Nanobody variants against a DUF317 domain-containing protein

The target is a DUF317 domain-containing protein from Pseudonocardiaceae.

Target sequence: MTGHSGDEAHEQVHRLIDRGWSFVGTPTQGLLLRCYDASDAVDTLEVPATGDCLAWRTHVDGTGERVTWRSRGSLDDCVRALLELPEPTEHGRSGSAPERPS

Starting nanobody, numbered sequentially rather than by an antibody scheme: EVQLLESGGGEVQPGGSLRLSCAASGFGFYAPFMHWYRQAPGKQREWVSTIDNFGSAKYAESVKGRFTISRDNAKNTLYLQMSSLRAEDTAVYYCARLHPGEGFTWVWGQGTLVTVKP

In silico complex, binder last:
């Protein structure tokens, strides 16, 4: 194929950057992040060198970090899901118990 | 893969100050959040503070105004500046992050002991 996968990845990442997302990463893999200060939430897209992308929404409350939404799939699928996701003000309240490791 | 190592703990008098450090190896600073937790003897581990990738911070009510979380992404290091220490701050302090792999697994450091003499 004439390089469409690379060009398609560029286009999808640019759609998010145009919406105020920031890139954080290394040359081999990266994260795109969008912070919602008013609701203490962050949307994240992990773009690995190979395999599926992972998108998720995290809220931070007085008990820790809580994941409230996730999607796994192709870059196109994850970006579409993120762009369709409502802003977190409807779901920003937290009452979750803290995570405990063991 | 990801490793977190805390340092800077020790004994201190009430009202004193300490700065804790957490060195992260590799890509530990590409998480949306980094956290400090603590566990006092005989108690459950409790959340202390969180900082996002861009420096926005949140604190447990019990430490607000006394503790400051910060991060230095160029050094892959997380800090906790503790001031006005009290006996109830005695605990093992842990840095932590949520790893987004299967099941969202927490990664913890080994911990550093802070003792505030009564």
């Amino acid at each position: 194929m004439t390089g469409h996968s690379g060009d398609e990845a560029h286009e999808q990442v640019h759609r998010l950057i145009d919406r105020g997302w920031s890139f954080v990463g290394t040359p081999t893999q990266g994260l795109l992040l969008r912070c919602y200060d008013a609701s203490d939430a962050v949307d994240t897209l992990e773009v690995p060198a190979t395999g599926d992308c992972l998108a998720w929404r995290t809220h931070v409350d007085g008990t820790g970090e809580r994941v409230t939404w996730r999607s796994r799939g192709s870059l196109d699928d994850c970006v579409r899901a993120l762009l369709e996701l409502p802003e977190p003000t409807e779901h920003g309240r937290s009452g979750s118990a803290p995570e405990r490791p063991s | 893969e990801v490793q977190l190592l805390e340092s800077g703990g020790g004994e201190v008098q009430p009202g004193g100050s300490l700065r804790l450090s957490c060195a992260a190896s590799g890509f530990g600073f590409y998480a949306p959040f980094m956290h400090w937790y603590r566990q006092a003897p005989g108690k459950q581990r409790e959340w202390v503070s969180t900082i996002d990738n861009f420096g926005s911070a949140k604190y447990a009510e019990s430490v607000k105004g006394r503790f400051t979380i910060s991060r230095d992404n160029a050094k892959n290091t997380l800090y906790l500046q503790m001031s006005s220490l009290r006996a109830e701050d005695t605990a093992v302090y842990y840095c932590a992050r949520l790893h987004p792999g299967e099941g969202f697994t927490w990664v913890w450091g080994q911990g550093t002991l802070v003792t505030v003499k009564p």

All structures and binding outcomes described here are computed predictions, not measurements.

1. Pro32→Leu + Leu98→His + Glu102→Gln. In the starting binder, which is the first reference, Pro32 in CDR1 rests on target Trp56, while in CDR3 Leu98 lies against target Glu65 and Glu102 grazes target Arg72. The variant ranks worse. It has no reliable modelled pose, so the loss cannot be traced to one swap.

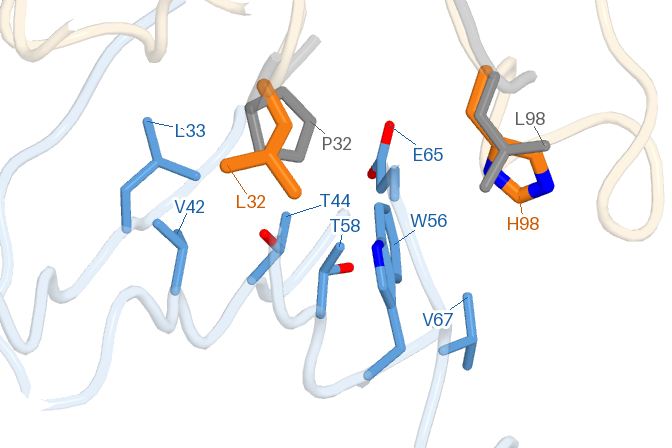
Pro32→Leu + Leu98→His overlaid on the reference pose near target Trp56 and Glu65, with old side chains gray, new ones orange and target residues blue. These views use one predicted model apiece and draw its polar contacts as dashes; only those that persist from model to model count as bonds in the text.

2. Tyr30→Leu + Pro32→Tyr + Pro100→Glu. Tyr30 in CDR1 covers target Val24, Gly25 and Thr26, and both prolines touch target Trp56. The calculation disfavors the combination and cannot place the binder with confidence. A bulky ring and a charge may be poor substitutes for two compact prolines against a tryptophan.

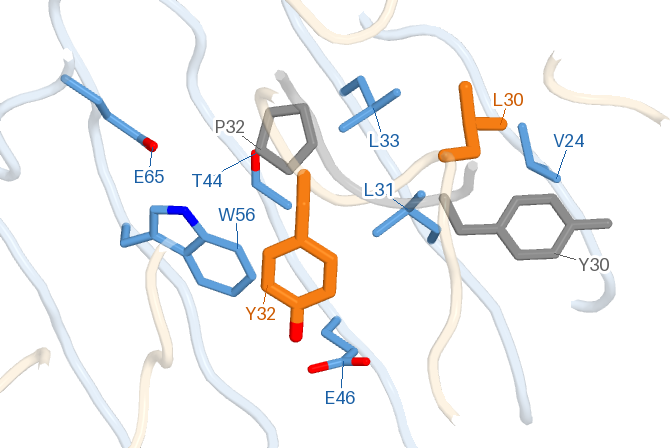
Tyr30→Leu + Pro32→Tyr, with target Val24, Leu33 and Trp56.

3. Leu98→Thr + Phe104→Asn + Trp106→Val. In CDR3, Leu98 and Trp106 both contact target Glu65, and Phe104 sits against target Leu54, Trp56, Val67 and Arg70. The modelled interface deteriorates, and the pose becomes uncertain. All three swaps remove nonpolar surface, a plausible shared cause.

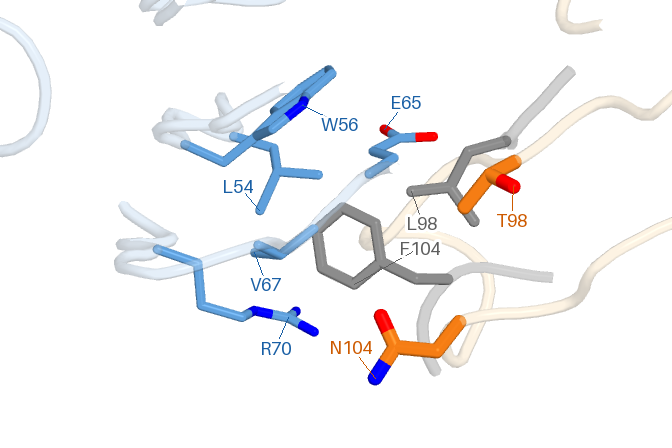
Phe104→Asn + Leu98→Thr, with target Trp56, Glu65, Val67 and Arg70.

4. Gly101→Asp. This CDR3 glycine makes no lasting contact with the target. The variant ranks about level with the reference and is not kept. Asp101 brushes target Arg70 and Arg72, and the backbone of binder Glu102 gains a hydrogen bond to that Arg70. The charges are complementary, but perhaps too loosely paired to matter.

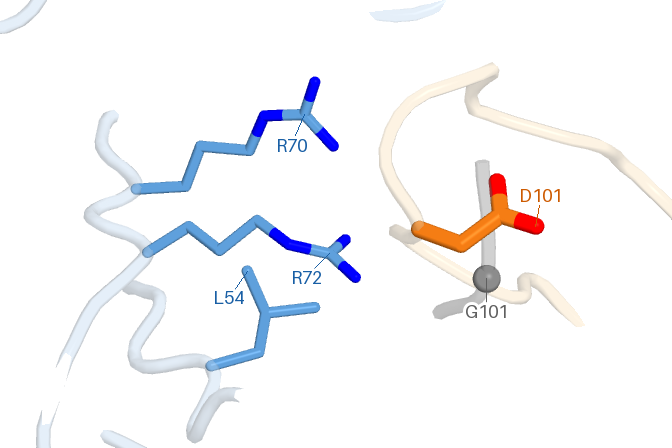
Gly101→Asp beside target Arg70 and Arg72.

5. Pro32→Lys. The proline ring lies on target Trp56. This swap alone is expected to hurt. No dependable pose emerges, but a long, charged side chain probably suits this spot less than a small nonpolar ring, which may also hold CDR1 in shape.

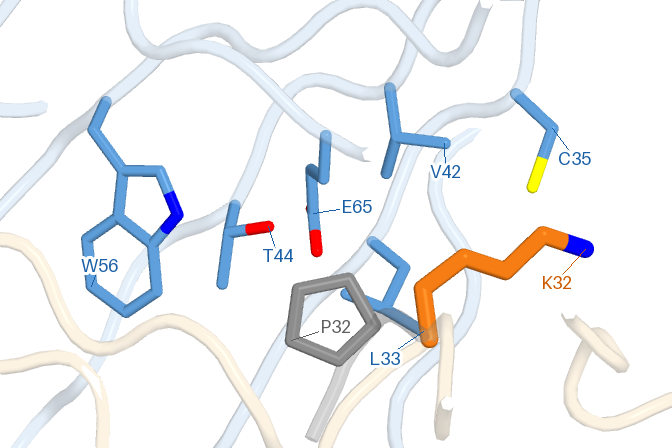
Pro32→Lys among target Leu33, Thr44 and Trp56.

6. Phe27→Ser + Lys58→Asn + Gly103→Arg. Lys58 in CDR2 forms a salt bridge with target Asp40, whereas Phe27 and Gly103 only skim target Gln29 and Arg70, respectively. The variant is inferior by the score, and its placement is unreliable. Asparagine cannot keep the salt bridge, and the new arginine might repel target Arg70, but neither effect is isolated.

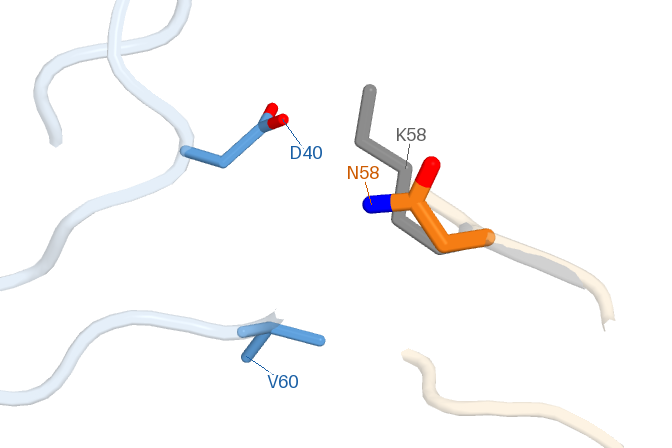
Lys58→Asn overlaid on the reference pose, with target Asp40 and Val60.

7. Asn53→Phe. The polar Asn53 in CDR2 sits against target Leu33. The modelled interface improves, and this variant becomes the reference. Phe53 spans target Val24 and Leu33, and binder Pro32 gains a contact with target Thr44. An aromatic ring likely covers the two aliphatic side chains better than an amide, which is costly to bury without hydrogen-bond partners.

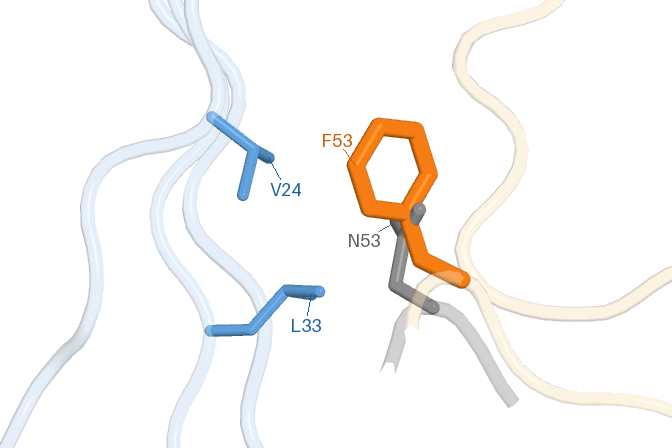
Asn53→Phe beside target Val24 and Leu33.

8. Phe27→Arg + Gly101→Val + Trp106→Phe. Phe27 just reaches target Gln29, Gly101 has no regular partner, and Trp106 lies against target Glu65 and Pro98. Together the swaps rank worse. Arg27 hydrogen-bonds to target Gln29, Val101 remains unengaged, and Phe106 keeps only target Glu65. The smaller ring may give up more than the new hydrogen bond returns.

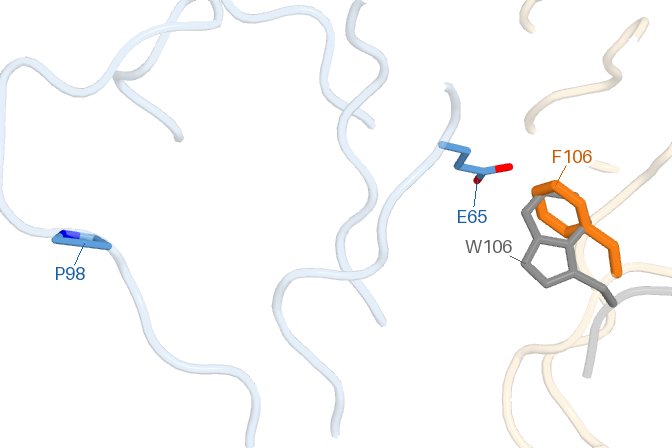
Trp106→Phe, with target Glu65 and Pro98.

9. Pro32→Glu + Glu102→Arg + Phe104→Met. Pro32 now nestles among target Leu31, Leu33, Thr44 and Trp56. Phe104 covers target Leu54, Trp56, Val67 and Arg70, and Glu102 has no stable contact. The variant is strongly disfavored by the calculation, with no trustworthy pose. A carboxylate in the largely nonpolar site of Pro32 is one likely cost, and losing the Phe104 ring may be another.

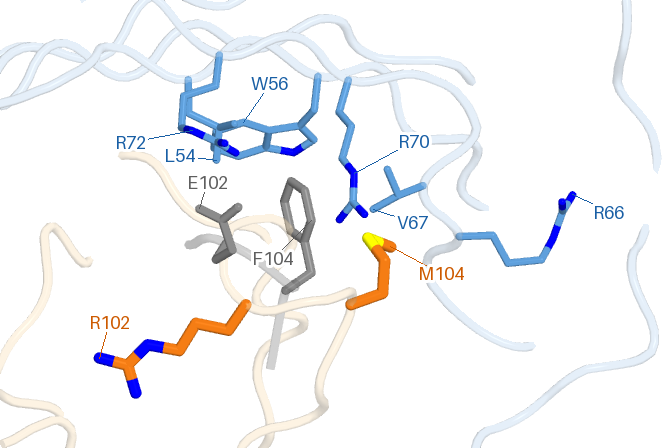
Phe104→Met + Glu102→Arg overlaid on the reference pose, with target Trp56, Val67, Arg70 and Arg72.

10. His35→Tyr + Phe54→Tyr. His35 in CDR1 hydrogen-bonds to target Glu65, and Phe54 in CDR2 lies over target Ser22, Val24 and Leu33. The modelled interface deteriorates sharply, leaving the new contacts uncertain. Tyrosine may be too long to reproduce the histidine's bond, or its hydroxyl may fit poorly at binder position 54.

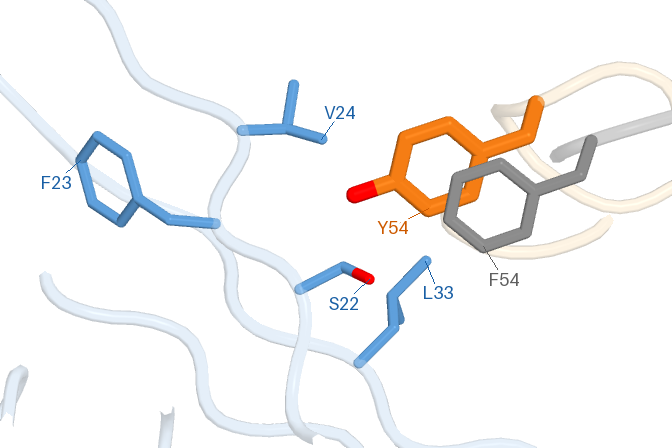
Phe54→Tyr near target Ser22, Val24 and Leu33.

11. Phe53→Tyr + Phe54→Leu. Both CDR2 rings touch target Val24 and Leu33, and Phe54 also reaches target Ser22. The pair is inferior by the score. Tyr53 keeps the same partners, while binder Leu54 trades all three for target Cys35. Thinner coverage of the nonpolar patch could be responsible, as could the added hydroxyl.

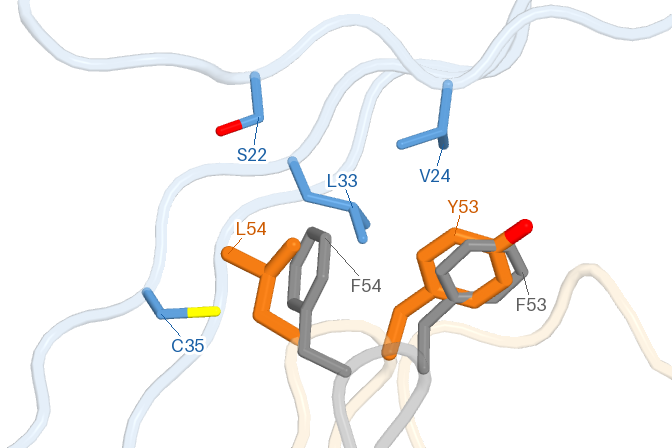
Phe53→Tyr + Phe54→Leu, with target Ser22, Val24, Leu33 and Cys35.

12. Phe33→Val + Phe54→Leu + Glu102→Asp. Phe33 in CDR1 presses on target Val42, Val60 and Glu65, Phe54 covers target Ser22, Val24 and Leu33, and Glu102 is unengaged. The variant ranks far better, and all three swaps pass into the new reference. Val33 keeps target Val42 and Glu65, binder Leu54 again meets target Cys35, and Asp102 finds no steady partner. Elsewhere, binder Phe29 gains target Gln29, Gly30 and Glu46, while binder Phe104 loses target Leu54. A smaller residue at position 33 may let CDR1 settle closer and bring Phe29 into play, although no swap here is tested alone.

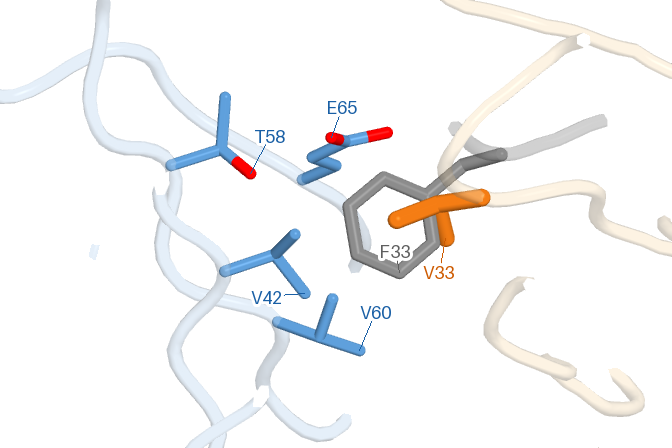
Phe33→Val among target Val42, Thr58, Val60 and Glu65.

13. Phe29→Ser + Trp106→Leu. Phe29 in CDR1 lies against target Gln29, Gly30, Glu46, Val47 and Pro48, and Trp106 against target Glu65 and Pro98. These swaps are expected to hurt greatly. Neither new side chain holds a contact. In the binder framework, Tyr37 loses its hydrogen bond to the backbone of target Thr63, though Trp47 picks up target Gly64. Removing two large rings probably strips support from separate parts of the interface.

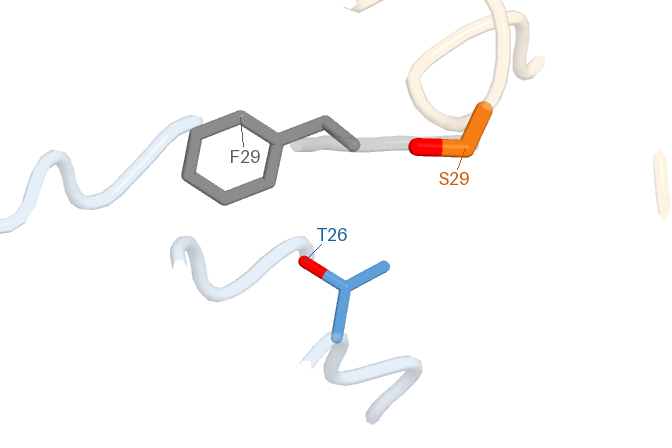
Phe29→Ser near target Thr26, with the reference binder overlaid on the variant's pose.

14. Tyr30→Pro + Leu54→Phe. Binder Tyr30 touches target Val24, and binder Leu54 touches target Cys35. The calculation favors this variant, which becomes the reference. Pro30 rests on target Leu31, and the restored Phe54 spans target Ser22, Val24, Leu33 and Cys35, although binder Ser56 loses a hydrogen bond to target Asp37. The ring's wider coverage may help, and proline may stiffen CDR1, but their shares cannot be separated.

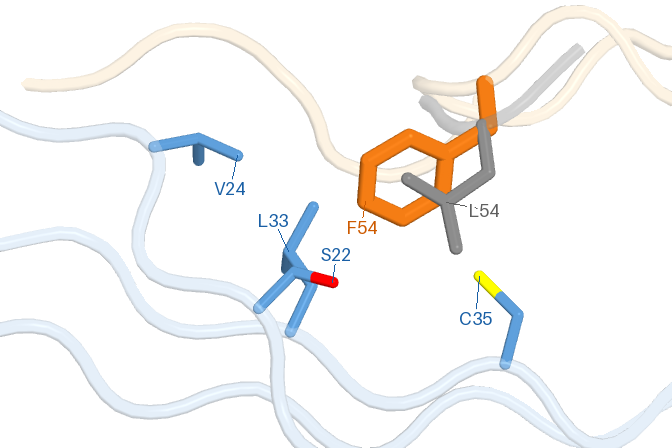
Binder Leu54→Phe, with target Ser22, Val24, Leu33 and Cys35.

15. Asp52→Asn + Phe53→Leu + Trp106→Thr. Asp52 in CDR2 touches target Cys35 and sits near the like charge of target Asp37. Phe53 covers target Val24 and Leu33, and Trp106 meets target Glu65. The result ranks worse. Asn52 and Leu53 keep the same packing partners, but Thr106 has none. Binder Val33 loses target Val42 and Val60, while binder His35 gains that Val60, and binder Tyr37 exchanges its bond to target Thr63 for contact with target Gly64. Any relief of charge repulsion seems outweighed by the smaller side chains and these shifts.

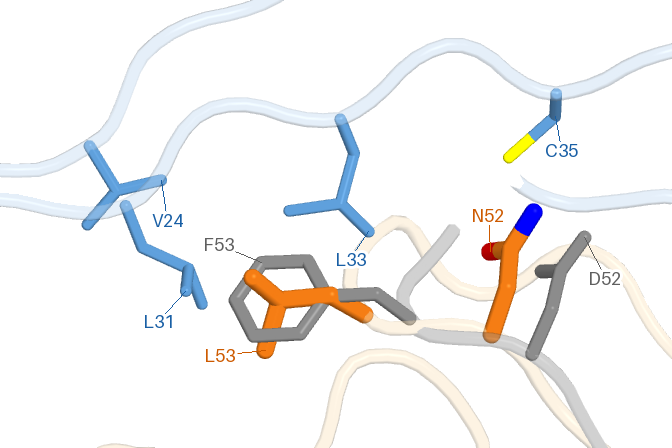
Phe53→Leu + Asp52→Asn, with target Val24, Leu33 and Cys35.

16. Phe53→Leu. The ring lies across target Val24 and Leu33. With this single swap the modelled interface deteriorates. Leu53 touches the same two residues, and the backbone of binder Gly28 gains a hydrogen bond to target Gln29, so the contacts do not explain the loss. Since both asparagine and leucine trail phenylalanine here, a broad, flat face probably matters in addition to hydrophobicity.

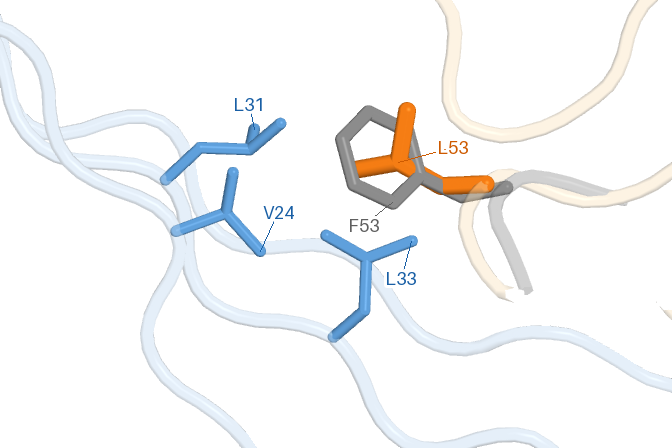
Phe53→Leu beside target Val24, Leu31 and Leu33.

17. Phe29→Met + Pro32→Thr + Phe104→Leu. Phe29 contacts target Gln29, Leu31, Glu46, Val47 and Pro48. Pro32 meets target Leu33, Thr44 and Trp56, and Phe104 meets target Trp56, Val67 and Arg70. By the score this variant is far inferior, and its pose is unresolved. Methionine and leucine are still nonpolar, so the loss may reflect the shape of the three missing rings, or the polarity of threonine.

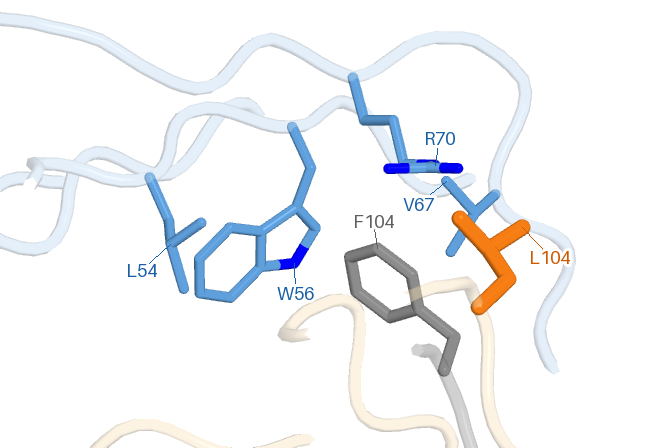
Phe104→Leu, with target Leu54, Trp56, Val67 and Arg70.

18. Asp52→Lys + Leu98→Val. Asp52 lies on target Cys35 close to target Asp37, and Leu98 touches target Glu65 and Val67. The ranking is essentially unchanged, and the reference stays. Lys52 forms a salt bridge with target Asp40 and touches target Val42, while Val98 keeps only target Glu65. The backbone of binder Gly28 gains a bond to target Gln29, and binder Pro32 loses target Leu33. Better charge pairing may be offset by lost packing, or both swaps may matter little.

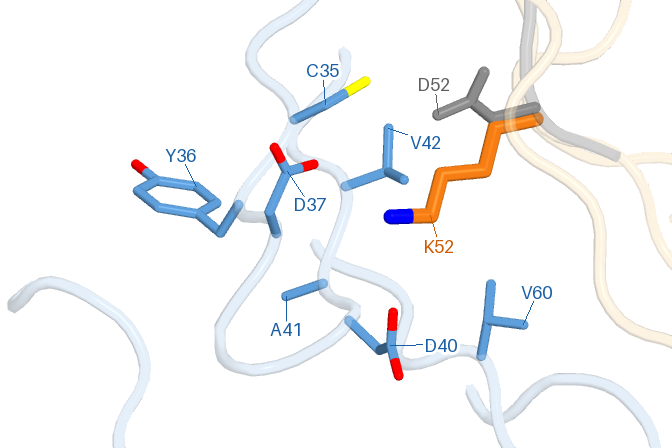
Asp52→Lys near target Cys35, Asp37, Asp40 and Val42.

19. Phe29→Ser + His35→Arg + Phe53→Lys. Phe29 occupies its site between target Leu31 and Pro48, His35 hydrogen-bonds to target Glu65, and Phe53 covers target Val24 and Leu33. The calculation heavily disfavors the variant and yields no reliable pose. Replacing two aromatic contacts with a small polar group and a charge is a likely cause, and arginine may be too long for the histidine's place.

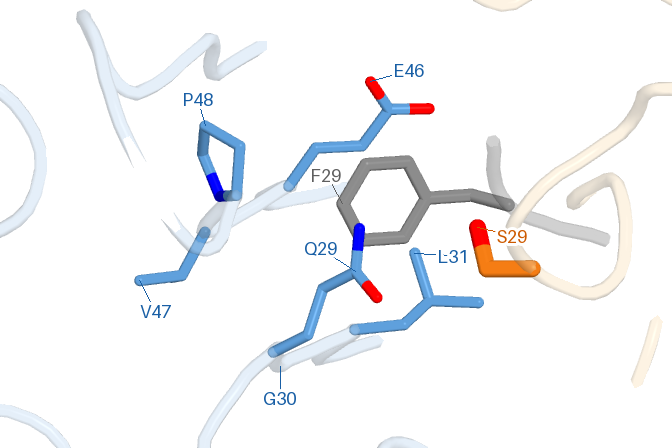
Phe29→Ser overlaid on the reference pose, with target Gln29, Leu31, Glu46 and Pro48.

The best design overall is variant 14, which ranks far better than the start and has a confidently predicted interface. It differs from the start by Tyr30→Pro + Phe33→Val + Asn53→Phe + Glu102→Asp.

Final sequence: EVQLLESGGGEVQPGGSLRLSCAASGFGFPAPVMHWYRQAPGKQREWVSTIDFFGSAKYAESVKGRFTISRDNAKNTLYLQMSSLRAEDTAVYYCARLHPGDGFTWVWGQGTLVTVKP

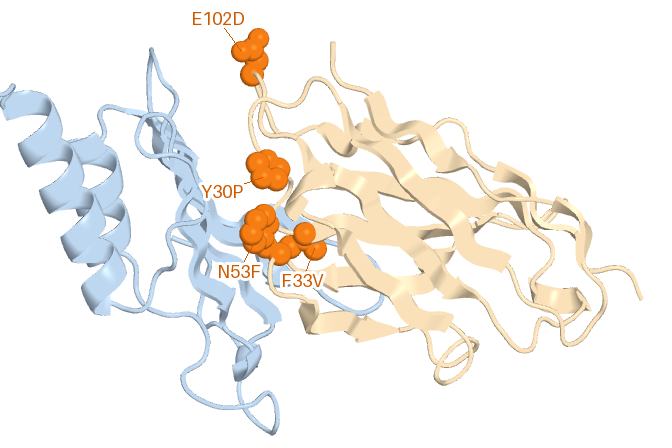
The whole final complex, with the target pale blue, the binder pale orange and side chains that differ from the start as orange spheres.

The predictions favor a binder that covers this target's nonpolar strand surface with rings. The clearest case is binder Phe53 over target Val24 and Leu33, which outranks both asparagine and leucine in single swaps. Binder Phe54 extends that coverage, Phe29 lies between target Leu31 and Pro48, Phe104 rests on target Trp56 and Val67, and Trp106 flanks target Glu65. Support for these four comes only from combined swaps, and leucine at binder position 54 can be tolerated.

Between the aromatic residues, the calculation prefers compact side chains: binder Pro32 and Pro100 against target Trp56, Val33 against target Val42, and Pro30 against target Leu31. Of these, only Pro32 is tested alone. The best model also keeps polar links from binder His35 to target Glu65, binder Tyr37 to the backbone of target Thr63, and binder Lys58 to target Asp40.

The predictions argue against charge or bulk at binder position 32, against shrinking the aromatic contacts above and, less certainly, against longer side chains at position 35. Variants that add a complementary charge at binder position 52 or 101 bring no expected gain.